Review of a nanobody design against ENPP4

A lysine on a helix of the target, held between acidic side chains of the starting nanobody, was the most distinctive residue of this site. The target was human ENPP4 (UniProt Q9Y6X5). All structures and outcomes here were computed, and nothing was measured.

Target sequence: LPPKLLLVSFDGFRADYLKNYEFPHLQNFIKEGVLVEHVKNVFITKTFPNHYSIVTGLYEESHGIVANSMYDAVTKKHFSDSNDKDPFWWNEAVPIWVTNQLQENRSSAAAMWPGTDVPIHDTISSYFMNYNSSVSFEERLNNITMWLNNSNPPVTFATLYWEEPDASGHKYGPEDKENMSRVLKKIDDLIGDLVQRLKMLGLWENLNVIITSDHGMTQCSQDRLINLDSCIDHSYYTLIDLSPVAAILPKINRTEVYNKLKNCSPHMNVYLKEDIPNRFYYQHNDRIQPIILVADEGWTIVLNESSQKLGDHGYDNSLPSMHPFLAAHGPAFHKGYKHSTINIVDIYPMMCHILGLKPHPNNGTFGHTKCLLVDQWCI

Starting nanobody: EVQLVESGGGLVQPGGSLRLSCAASGFTFSDYYMSWVRQAPGKGLEWVADIWQDGSEKYYVDSVKGRFTISRDNAKKSLYLQMNSLRAEDTAVYYCAKESYNILTGFSFDHRGQGTLVTVSS

Co-folded model of the target and the binder:
């Protein structure tokens, strides 16, 4: 039988939540499998870019999903909630579900993972759900398990996406222990339901399961605002994205716009595109704007309006608060093994190995994940 | 068309109480999370509390825990905020909001009423 893999994302699950909150079901999953305590994600530390980095193994500049809000200067297209399904945005890379289902006698299934309801390189996931945040975790799980158990050709790669704890982290703030404790308990119960369902359907022993996330969350405050309207008239630029990484398209001389912004706040770094730190791997794509502003952790860039968020992400990917975790269980993985850190782009070549797929060129390093796998020498 | 009408604001002494109400129409009220948000003079919009569709879960910002209680009556399509032990810092325009979530832009309070002013002053 071909190997099978289920990839699960709980959006915004900060790595240190595992240490600071109780997760009886997730801890039992980890005990019988593997844990990577920190996954260093890609900059910017936003949802769509990092979900696409997981499934392509590429930095954002290489896969082309460089933010949740984008502008392509060559084509004059805007990426938004009304235009996020245009294959144009996604076609700079080949995600693993496309490669998987193009293999003979294989199909892919998806429950809400970003991009899986888009025909990428004229190929859409064999089974998928159109994105709809109102669909319960139970319904998403019902569809995924049905497809894993009853499809011909068999589903060998499946994805499942859930919006929490990201939504609650934004609203309540990650430092609110009372609110976050209740939210995270509900998520642990969902993980318990997932494992129980897989056991009841006879899938658990032969299915590889990865539970991970795209980024963490940091505490924000009304006392930590950077008001752009105090620094520059918005007639001088077009705003492509606002916070915590603002994407600025100048309407006048770029140097003039840069000079107006450079001293706006000591809590914000202002970069010309060519001056973006190399460690971000965030420069070589036309969708990255000529000027970006990067707020310090916990600071929010605003126009004269307030921020409604008590938590946010998108900050520097070196920040531990931006890092998710990865846990895995199944026949490919060791039992009871903990690993300190991998890069989020390393997940792709590992998944390709598990599925017997030839990876496309990517930024991941298979050697970083060898110690998780039973069929590899751990060096 | 979504309509939300807040009422019950006014002037109150510190330590006093007020009960805010919100009448909703133009959508299926029982299908949505509902929130109270507020805006103090010269400050940004601050989330205060939310309540799940059936009223089973209630969440509060830390500064109001133990003092404010959110509730809803789905039959009357009404949202409420009982505010006790009021402090000067609670002075703000209070808005009733219908929550929405978008995977790209996150949650938003895309529909708010005109608001009701609460002033806490001795």
């Amino acid at each position: 039988l071909p190997p099978k893999l289920l990839l699960v994302s709980f959006d915004g699950f900060r790595a240190d939540y595992l240490k600071n909150y109780e997760f009886p079901h997730l801890q039992n999953f980890i005990k019988e499998g593997v844990l990577v305590e920190h996954v260093k994600n890609v900059f910017i530390t936003k949802t769509f870019p990092n979900h696409y980095s997981i499934v392509t193994g590429l930095y954002e500049e290489s896969h082309g999903i460089v933010a949740n809000s984008m502008y392509d200067a060559v084509t004059k297209k805007h990426f938004s909630d009304s235009n996020d399904k245009d294959p144009f945005w996604w076609n700079e890379a080949v995600p693993i579900w496309v490669t998987n289902q193009l293999q003979e006698n294989r199909s892919s299934a998806a429950a809400m993972w970003p991009g899986t309801d888009v025909p990428i390189h004229d190929t859409i996931s064999s089974y998928f759900m159109n994105y709809n945040s109102s669909v319960s975790f139970e319904e998403r799980l019902n569809n995924i398990t049905m497809w894993l158990n009853n499809s011909n050709p068999p589903v060998t790669f499946a994805t499942l996406y859930w919006e929490e704890p990201d939504a609650s982290g934004h609203k309540y703030g990650p430092e609110d222990k009372e609110n976050m404790s209740r939210v995270l308990k509900k998520i642990d119960d969902l993980i318990g339901d997932l494992v129980q369902r897989l056991k009841m359907l006879g899938l658990w022993e032969n299915l590889n399961v990865i539970i991970t996330s795209d980024h963490g969350m940091t505490q924000c405050s009304q006392d930590r605002l950077i008001n752009l309207d105090s620094c520059i008239d918005h007639s001088y630029y077009t705003l492509i994205d606002l916070s915590p990484v603002a994407a600025i398209l100048p309407k006048i001389n770029r140097t003039e716009v840069y000079n107006k912004l450079k001293n706006c706040s000591p809590h914000m770094n202002v970069y010309l595109k060519e001056d973006i730190p190399n460690r971000f791997y965030y420069q070589h794509n036309d969708r990255i704007q000529p000027i970006i502003l990067v707020a310090d952790e916990g600071w929010t860039i605003v126009l004269n309006e307030s921020s409604q968020k008590l938590g946010d992400h998108g900050y520097d990917n070196s920040l531990p608060s931006m890092h998710p975790f990865l846990a895995a269980h199944g026949p490919a993985f060791h039992k009871g093994y903990k690993h300190s850190t991998i890069n989020i782009v390393d997940i792709y070549p590992m998944m390709c190995h598990i599925l017997g797929l030839k990876p496309h060129p990517n930024n991941g390093t298979f050697g970083h994940t060898k110690c998780l796998l039973v069929d590899q020498w751990c060096i | 068309e979504v309509q939300l009408v807040e009422s019950g604001g006014g002037l109150v002494q510190p330590g006093g109480s007020l009960r805010l109400s919100c009448a909703a129409s133009g959508f299926t009220f029982s299908d949505y999370y509902m929130s109270w948000v507020r805006q103090a003079p010269g400050k940004g919009l601050e989330w205060v509390a939310d309540i799940w569709q059936d009223g089973s879960e209630k969440y509060y910002v830390d500064s109001v825990k133990g003092r404010f209680t959110i509730s809803r009556d789905n039959a009357k399509k009404s949202l409420y905020l009982q505010m006790n032990s009021l402090r000067a810092e609670d002075t703000a325009v209070y808005y009733c909001a219908k929550e929405s979530y978008n995977i790209l832009t996150g949650f938003s309070f895309d529909h708010r009423g005109q608001g009701t002013l609460v002033t806490v002053s001795s």

Numbering runs sequentially along each chain, without an antibody scheme, and "position" always means the binder. The lysine, target K171, paired with binder D50 and E99. CDR2 lay against target Y172, R182 and K186, while CDR3 reached toward target F48 and nearby loops.

Trial 1 changed D to F at position 50, T to Q at position 105 and F to L at position 107. Besides its salt bridge, D50 in CDR2 had hydrogen-bonded to target Y172. In CDR3, T105 had grazed target K309, and F107 had rested against target H170, K171 and K309. The result was a large predicted loss. The binder could not be placed reliably. Taking an acidic partner from target K171 was a plausible cause, though no change was isolated.

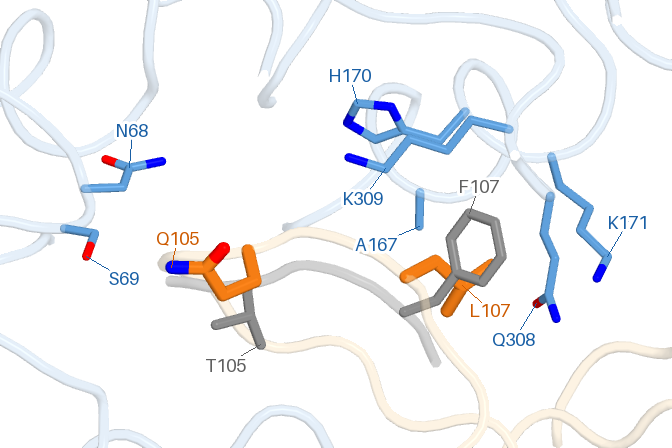
F to L at position 107 and T to Q at position 105 near target H170, K171 and K309, with old side chains gray, new ones orange and target residues blue. Each close-up shows one of several predicted models, with close polar atoms joined by dashes; the text follows the consensus of the predictions, so the two can differ.

Trial 2 changed Y to W at position 33, E to Y at position 57 and L to Y at position 104. Y33 in CDR1 had brushed target K171, E57 in CDR2 had formed salt bridges with target R182 and K186, and L104 in CDR3 had nestled among target F48, N68, F79, S80, D81 and D84. This design was far less likely to bind, by the model. No dependable pose emerged; lost charge pairing or crowding by the larger rings may have been responsible.

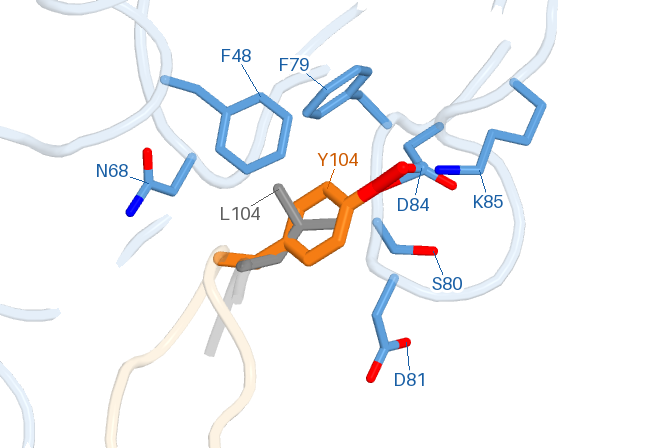
L to Y at position 104 among target F48, N68, F79 and D81.

Trial 3 changed S to D at position 30, Y to A at position 33 and L to R at position 104. S30 in CDR1 had made no lasting contact, Y33 had little, and L104 had lain beside acidic target D81 and D84. The set was predicted to stabilize the complex and became the best design so far. R104 kept the backbone hydrogen bond to target N68 and added a salt bridge to target D81, while neither CDR1 residue engaged. The charge match may have helped, but its share could not be separated.

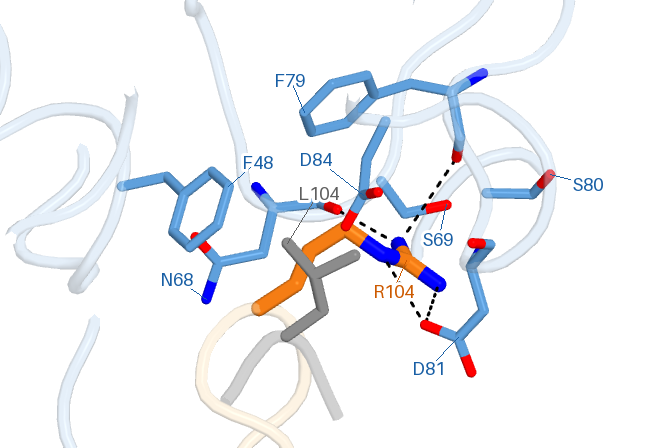
L to R at position 104 beside target N68, D81 and D84.

Trial 4 changed Y to V at position 59, where the CDR2 tyrosine had lain across target Y172, N179, R182 and V183. This was predicted to destabilize the complex greatly. Valine reached only target Y172 and R182, and binder E57 lost its salt bridge to target R182. The broad ring probably both covered this helical surface and supported neighboring contacts.

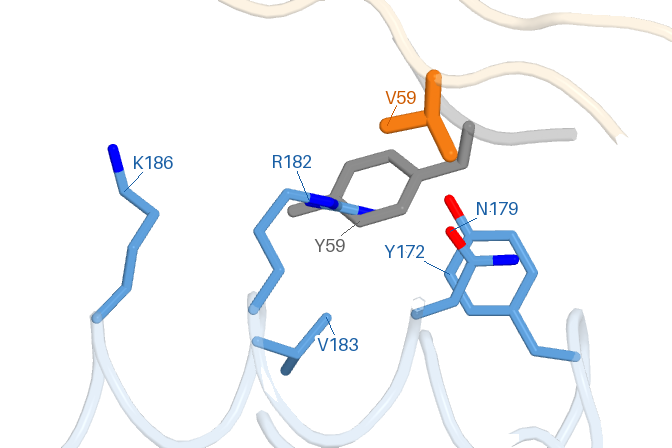
Y to V at position 59 against target Y172, N179, R182 and V183.

Trial 5 changed W to R at position 52 and K to E at position 58, both in CDR2. W52 had hydrogen-bonded to target Y172 and leaned on target K186, and the K58 backbone had bonded to target R182. The prediction hardly moved, and neither change was kept. R52 retained the hydrogen bond and paired with target E164, but sat near the like charge of target K171, effects that may have canceled. E58 preserved the backbone bond.

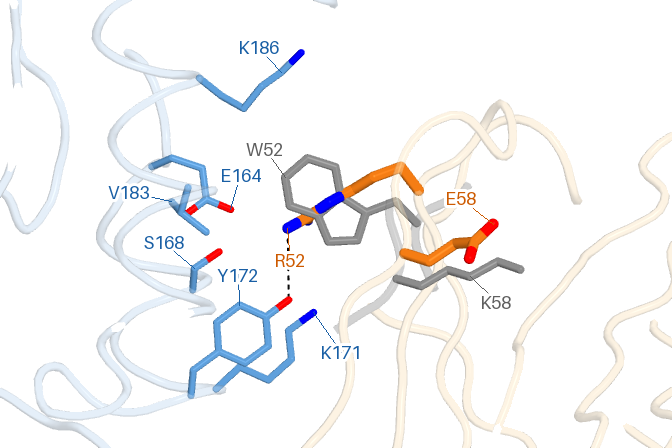
W to R at position 52 and K to E at position 58, with target E164, K171, Y172 and K186.

Trial 6 changed Q to Y at position 53, I to W at position 103 and R to K at position 104. Q53 in CDR2 had no regular partner, I103 had touched target F48, P114, Y131 and Y161, and R104 had paired with target D81. A slight predicted gain made this the best design so far. W103 additionally reached target M112 and W113, K104 paired with target D81 and D84, and Y53 stayed unengaged. Fuller occupation of the aromatic pocket or the added charge pairing could have contributed.

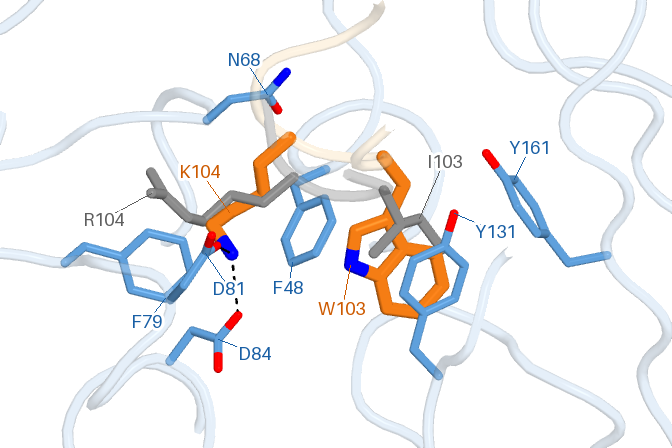
R to K at position 104 and I to W at position 103, with target F48, D81, D84, Y131 and Y161.

Trial 7 changed K to W at position 58 and Y to L at position 59. The K58 backbone had bonded to target R182, and Y59 had covered the adjoining helical surface. By the model, binding became much less likely. W58 kept the backbone bond, but L59 missed target V183, and binder E57 again lost its bridge to target R182. The resemblance to trial 4 suggested that losing the tyrosine was the main problem.

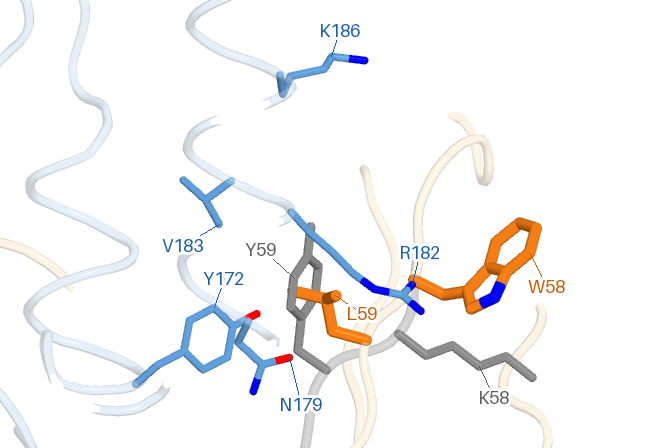
Y to L at position 59 and K to W at position 58 near target Y172, R182 and V183.

Trial 8 changed K to Q at position 104, where lysine had paired with target D81 and D84. Predicted stability was essentially unchanged, so lysine stayed. Glutamine gave up the salt bridges but hydrogen-bonded to the backbone of target N68, suggesting that neutral polar contacts could substitute for charge here.

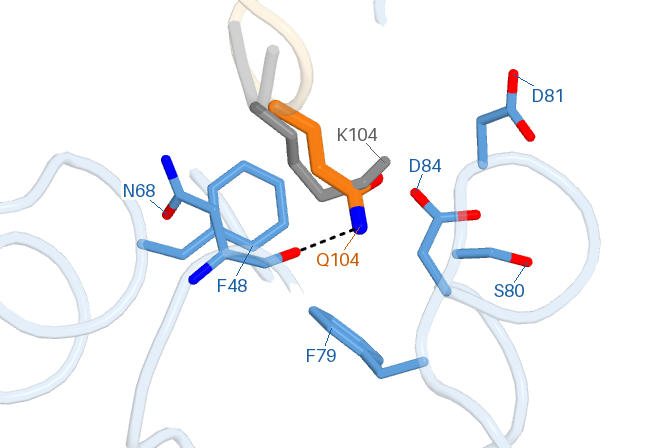
K to Q at position 104 beside target N68, D81 and D84.

Trial 9 changed D to S at position 54, K to Q at position 104 and T to R at position 105. D54 in CDR2 had no consistent contact, K104 had held the target's aspartates, and T105 had skimmed target K309. There was no clear predicted gain or loss, and the set was dropped. Q104 bonded to the backbone of target N68 and D81, while R105 took over the salt bridge to target D81, perhaps an even exchange.

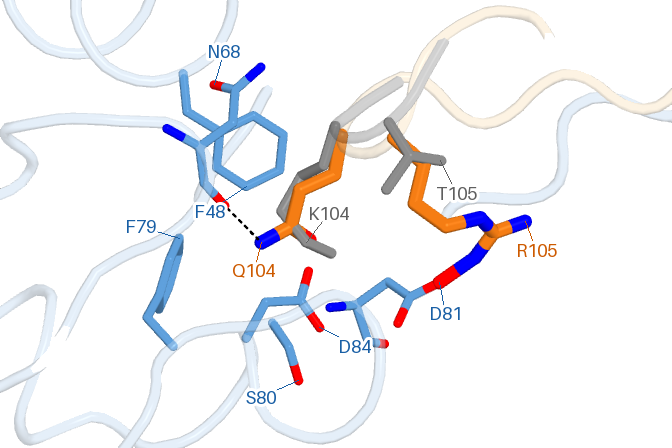
K to Q at position 104 and T to R at position 105 near target N68, S80 and D81.

Trial 10 changed K to Q at position 104 and S to Y at position 108. K104 had bridged to target D81 and D84, whereas S108 in CDR3 had lacked a stable partner. The design was about as likely to bind, by the model, and was not adopted. Q104 bonded to the backbone of target N68 and F79, and Y108 only grazed target Q308, probably too lightly to matter.

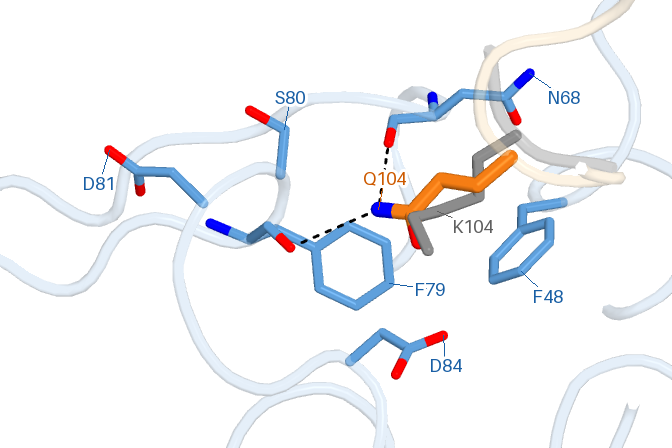
K to Q at position 104 among target F48, N68 and F79.

Trial 11 changed D to S at position 54 and K to Q at position 104, replacing an unengaged aspartate and the partner of target D81 and D84. The pair was predicted to stabilize the complex and became the best design so far. Q104 bonded to the backbone of target N68 and S80. Binder W52 regained its hydrogen bond to target Y172, and the binder's W103 backbone bonded to target Y131. Since glutamine alone had been neutral, serine apparently contributed, although it made no persistent contact. The contacts did not readily explain this, or why the same pair brought no gain alongside R105 in trial 9.

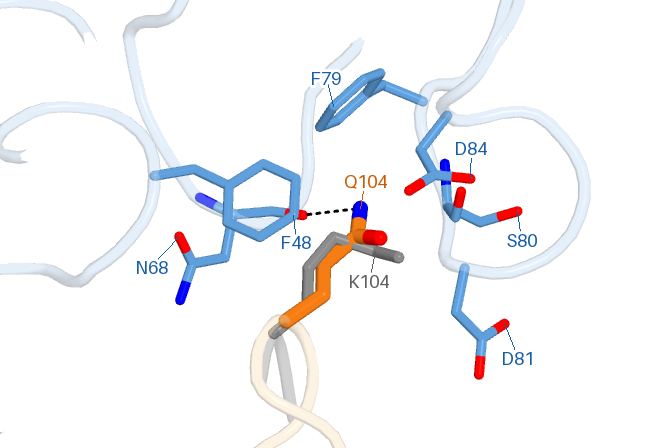
K to Q at position 104 with target F48, N68, S80 and D81.

Trial 12 changed T to R at position 105 and F to Y at position 109, both in CDR3. By then T105 rested against target D81, and F109 had no lasting contact. Predicted stability stayed level, and neither change was retained. R105 formed a salt bridge with target D81 and Y109 met target Q308, perhaps gaining no more than it cost to displace water.

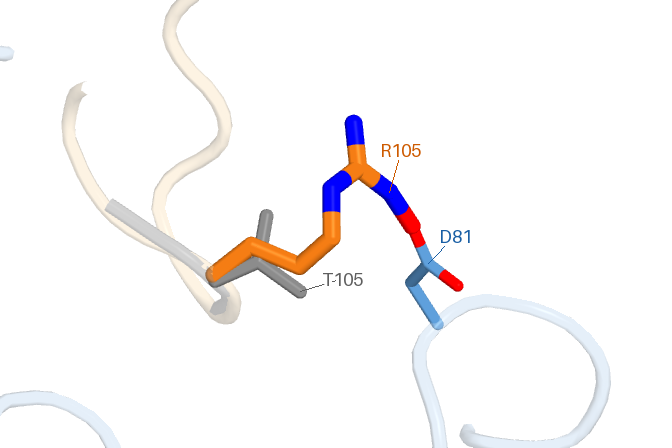
T to R at position 105 beside target D81.

Trial 13 changed W to T at position 103 and Q to G at position 104. W103 had filled the aromatic pocket, and Q104 had bonded to the adjacent target loops. A large predicted loss followed. The model found no trustworthy placement, probably because the smaller residues removed the CDR3 anchor, though their effects were not separated.

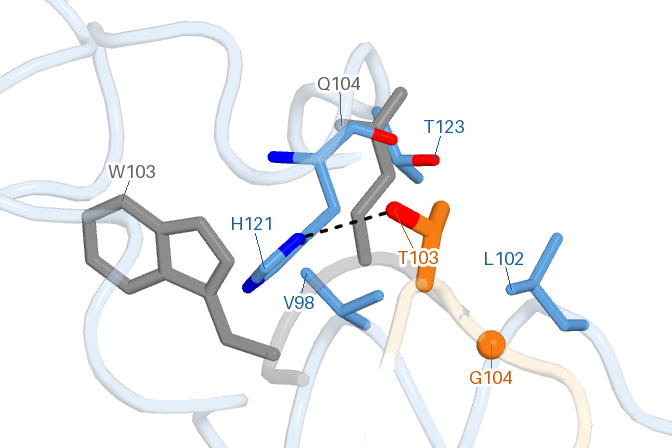
W to T at position 103 and Q to G at position 104, with the old binder overlaid on the new pose and target V98, L102, H121 and T123 drawn.

Trial 14 changed K to R at position 98 and T to R at position 105. K98, at the base of CDR3, had no regular target partner, and T105 had touched target D81. The pair was predicted to be roughly neutral and was left out. R98 remained unengaged, and R105 again paired with target D81, suggesting that this bridge added little.

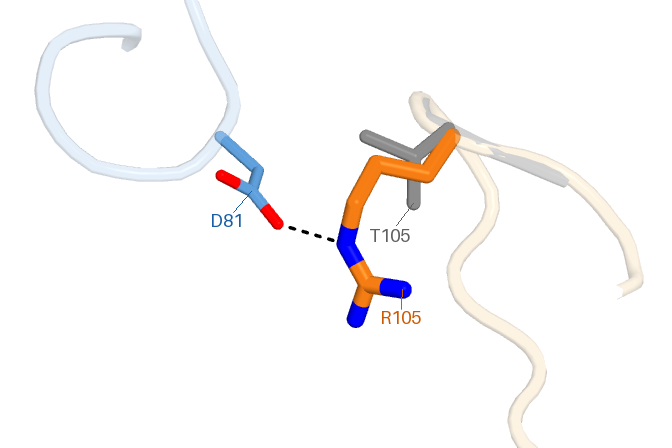
T to R at position 105 next to target D81.

The best design overall came from trial 11 and was far more likely to bind than the start, by the model, with a confidently predicted interface. It carried binder D30, A33, Y53, S54, W103 and Q104.

Final nanobody: EVQLVESGGGLVQPGGSLRLSCAASGFTFDDYAMSWVRQAPGKGLEWVADIWYSGSEKYYVDSVKGRFTISRDNAKKSLYLQMNSLRAEDTAVYYCAKESYNWQTGFSFDHRGQGTLVTVSS

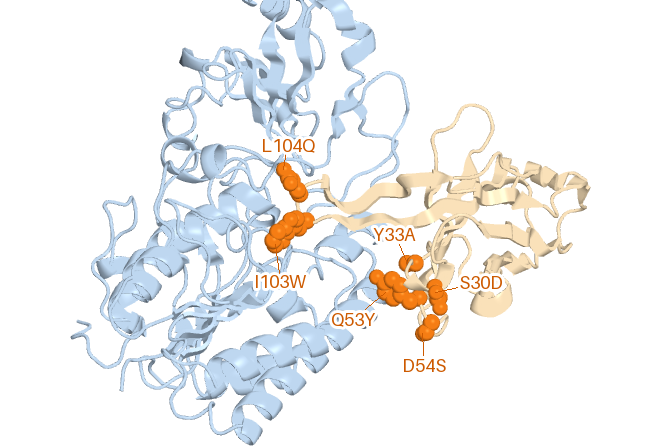
The whole final complex, with the target pale blue, the binder pale orange and side chains that differ from the start as orange spheres.

The predictions favored a binder that held both the target's helical face and its aromatic pocket. On the helices, the clearest need was tyrosine at position 59, supported by acids at positions 50 and 99 for target K171, an acid at position 57 for target R182 and K186, and phenylalanine at position 107, though these supports were never tested singly. The pocket suited a large hydrophobic residue at position 103, with tryptophan in the best design. Position 104 suited a long, flexible hydrogen-bond donor, charged or neutral, while arginine at position 105 brought no evident benefit. The predictions argued against smaller aliphatic residues at position 59, shrinking positions 103 and 104 together, and combinations that replaced the acid at position 50 or 57 with an aromatic ring.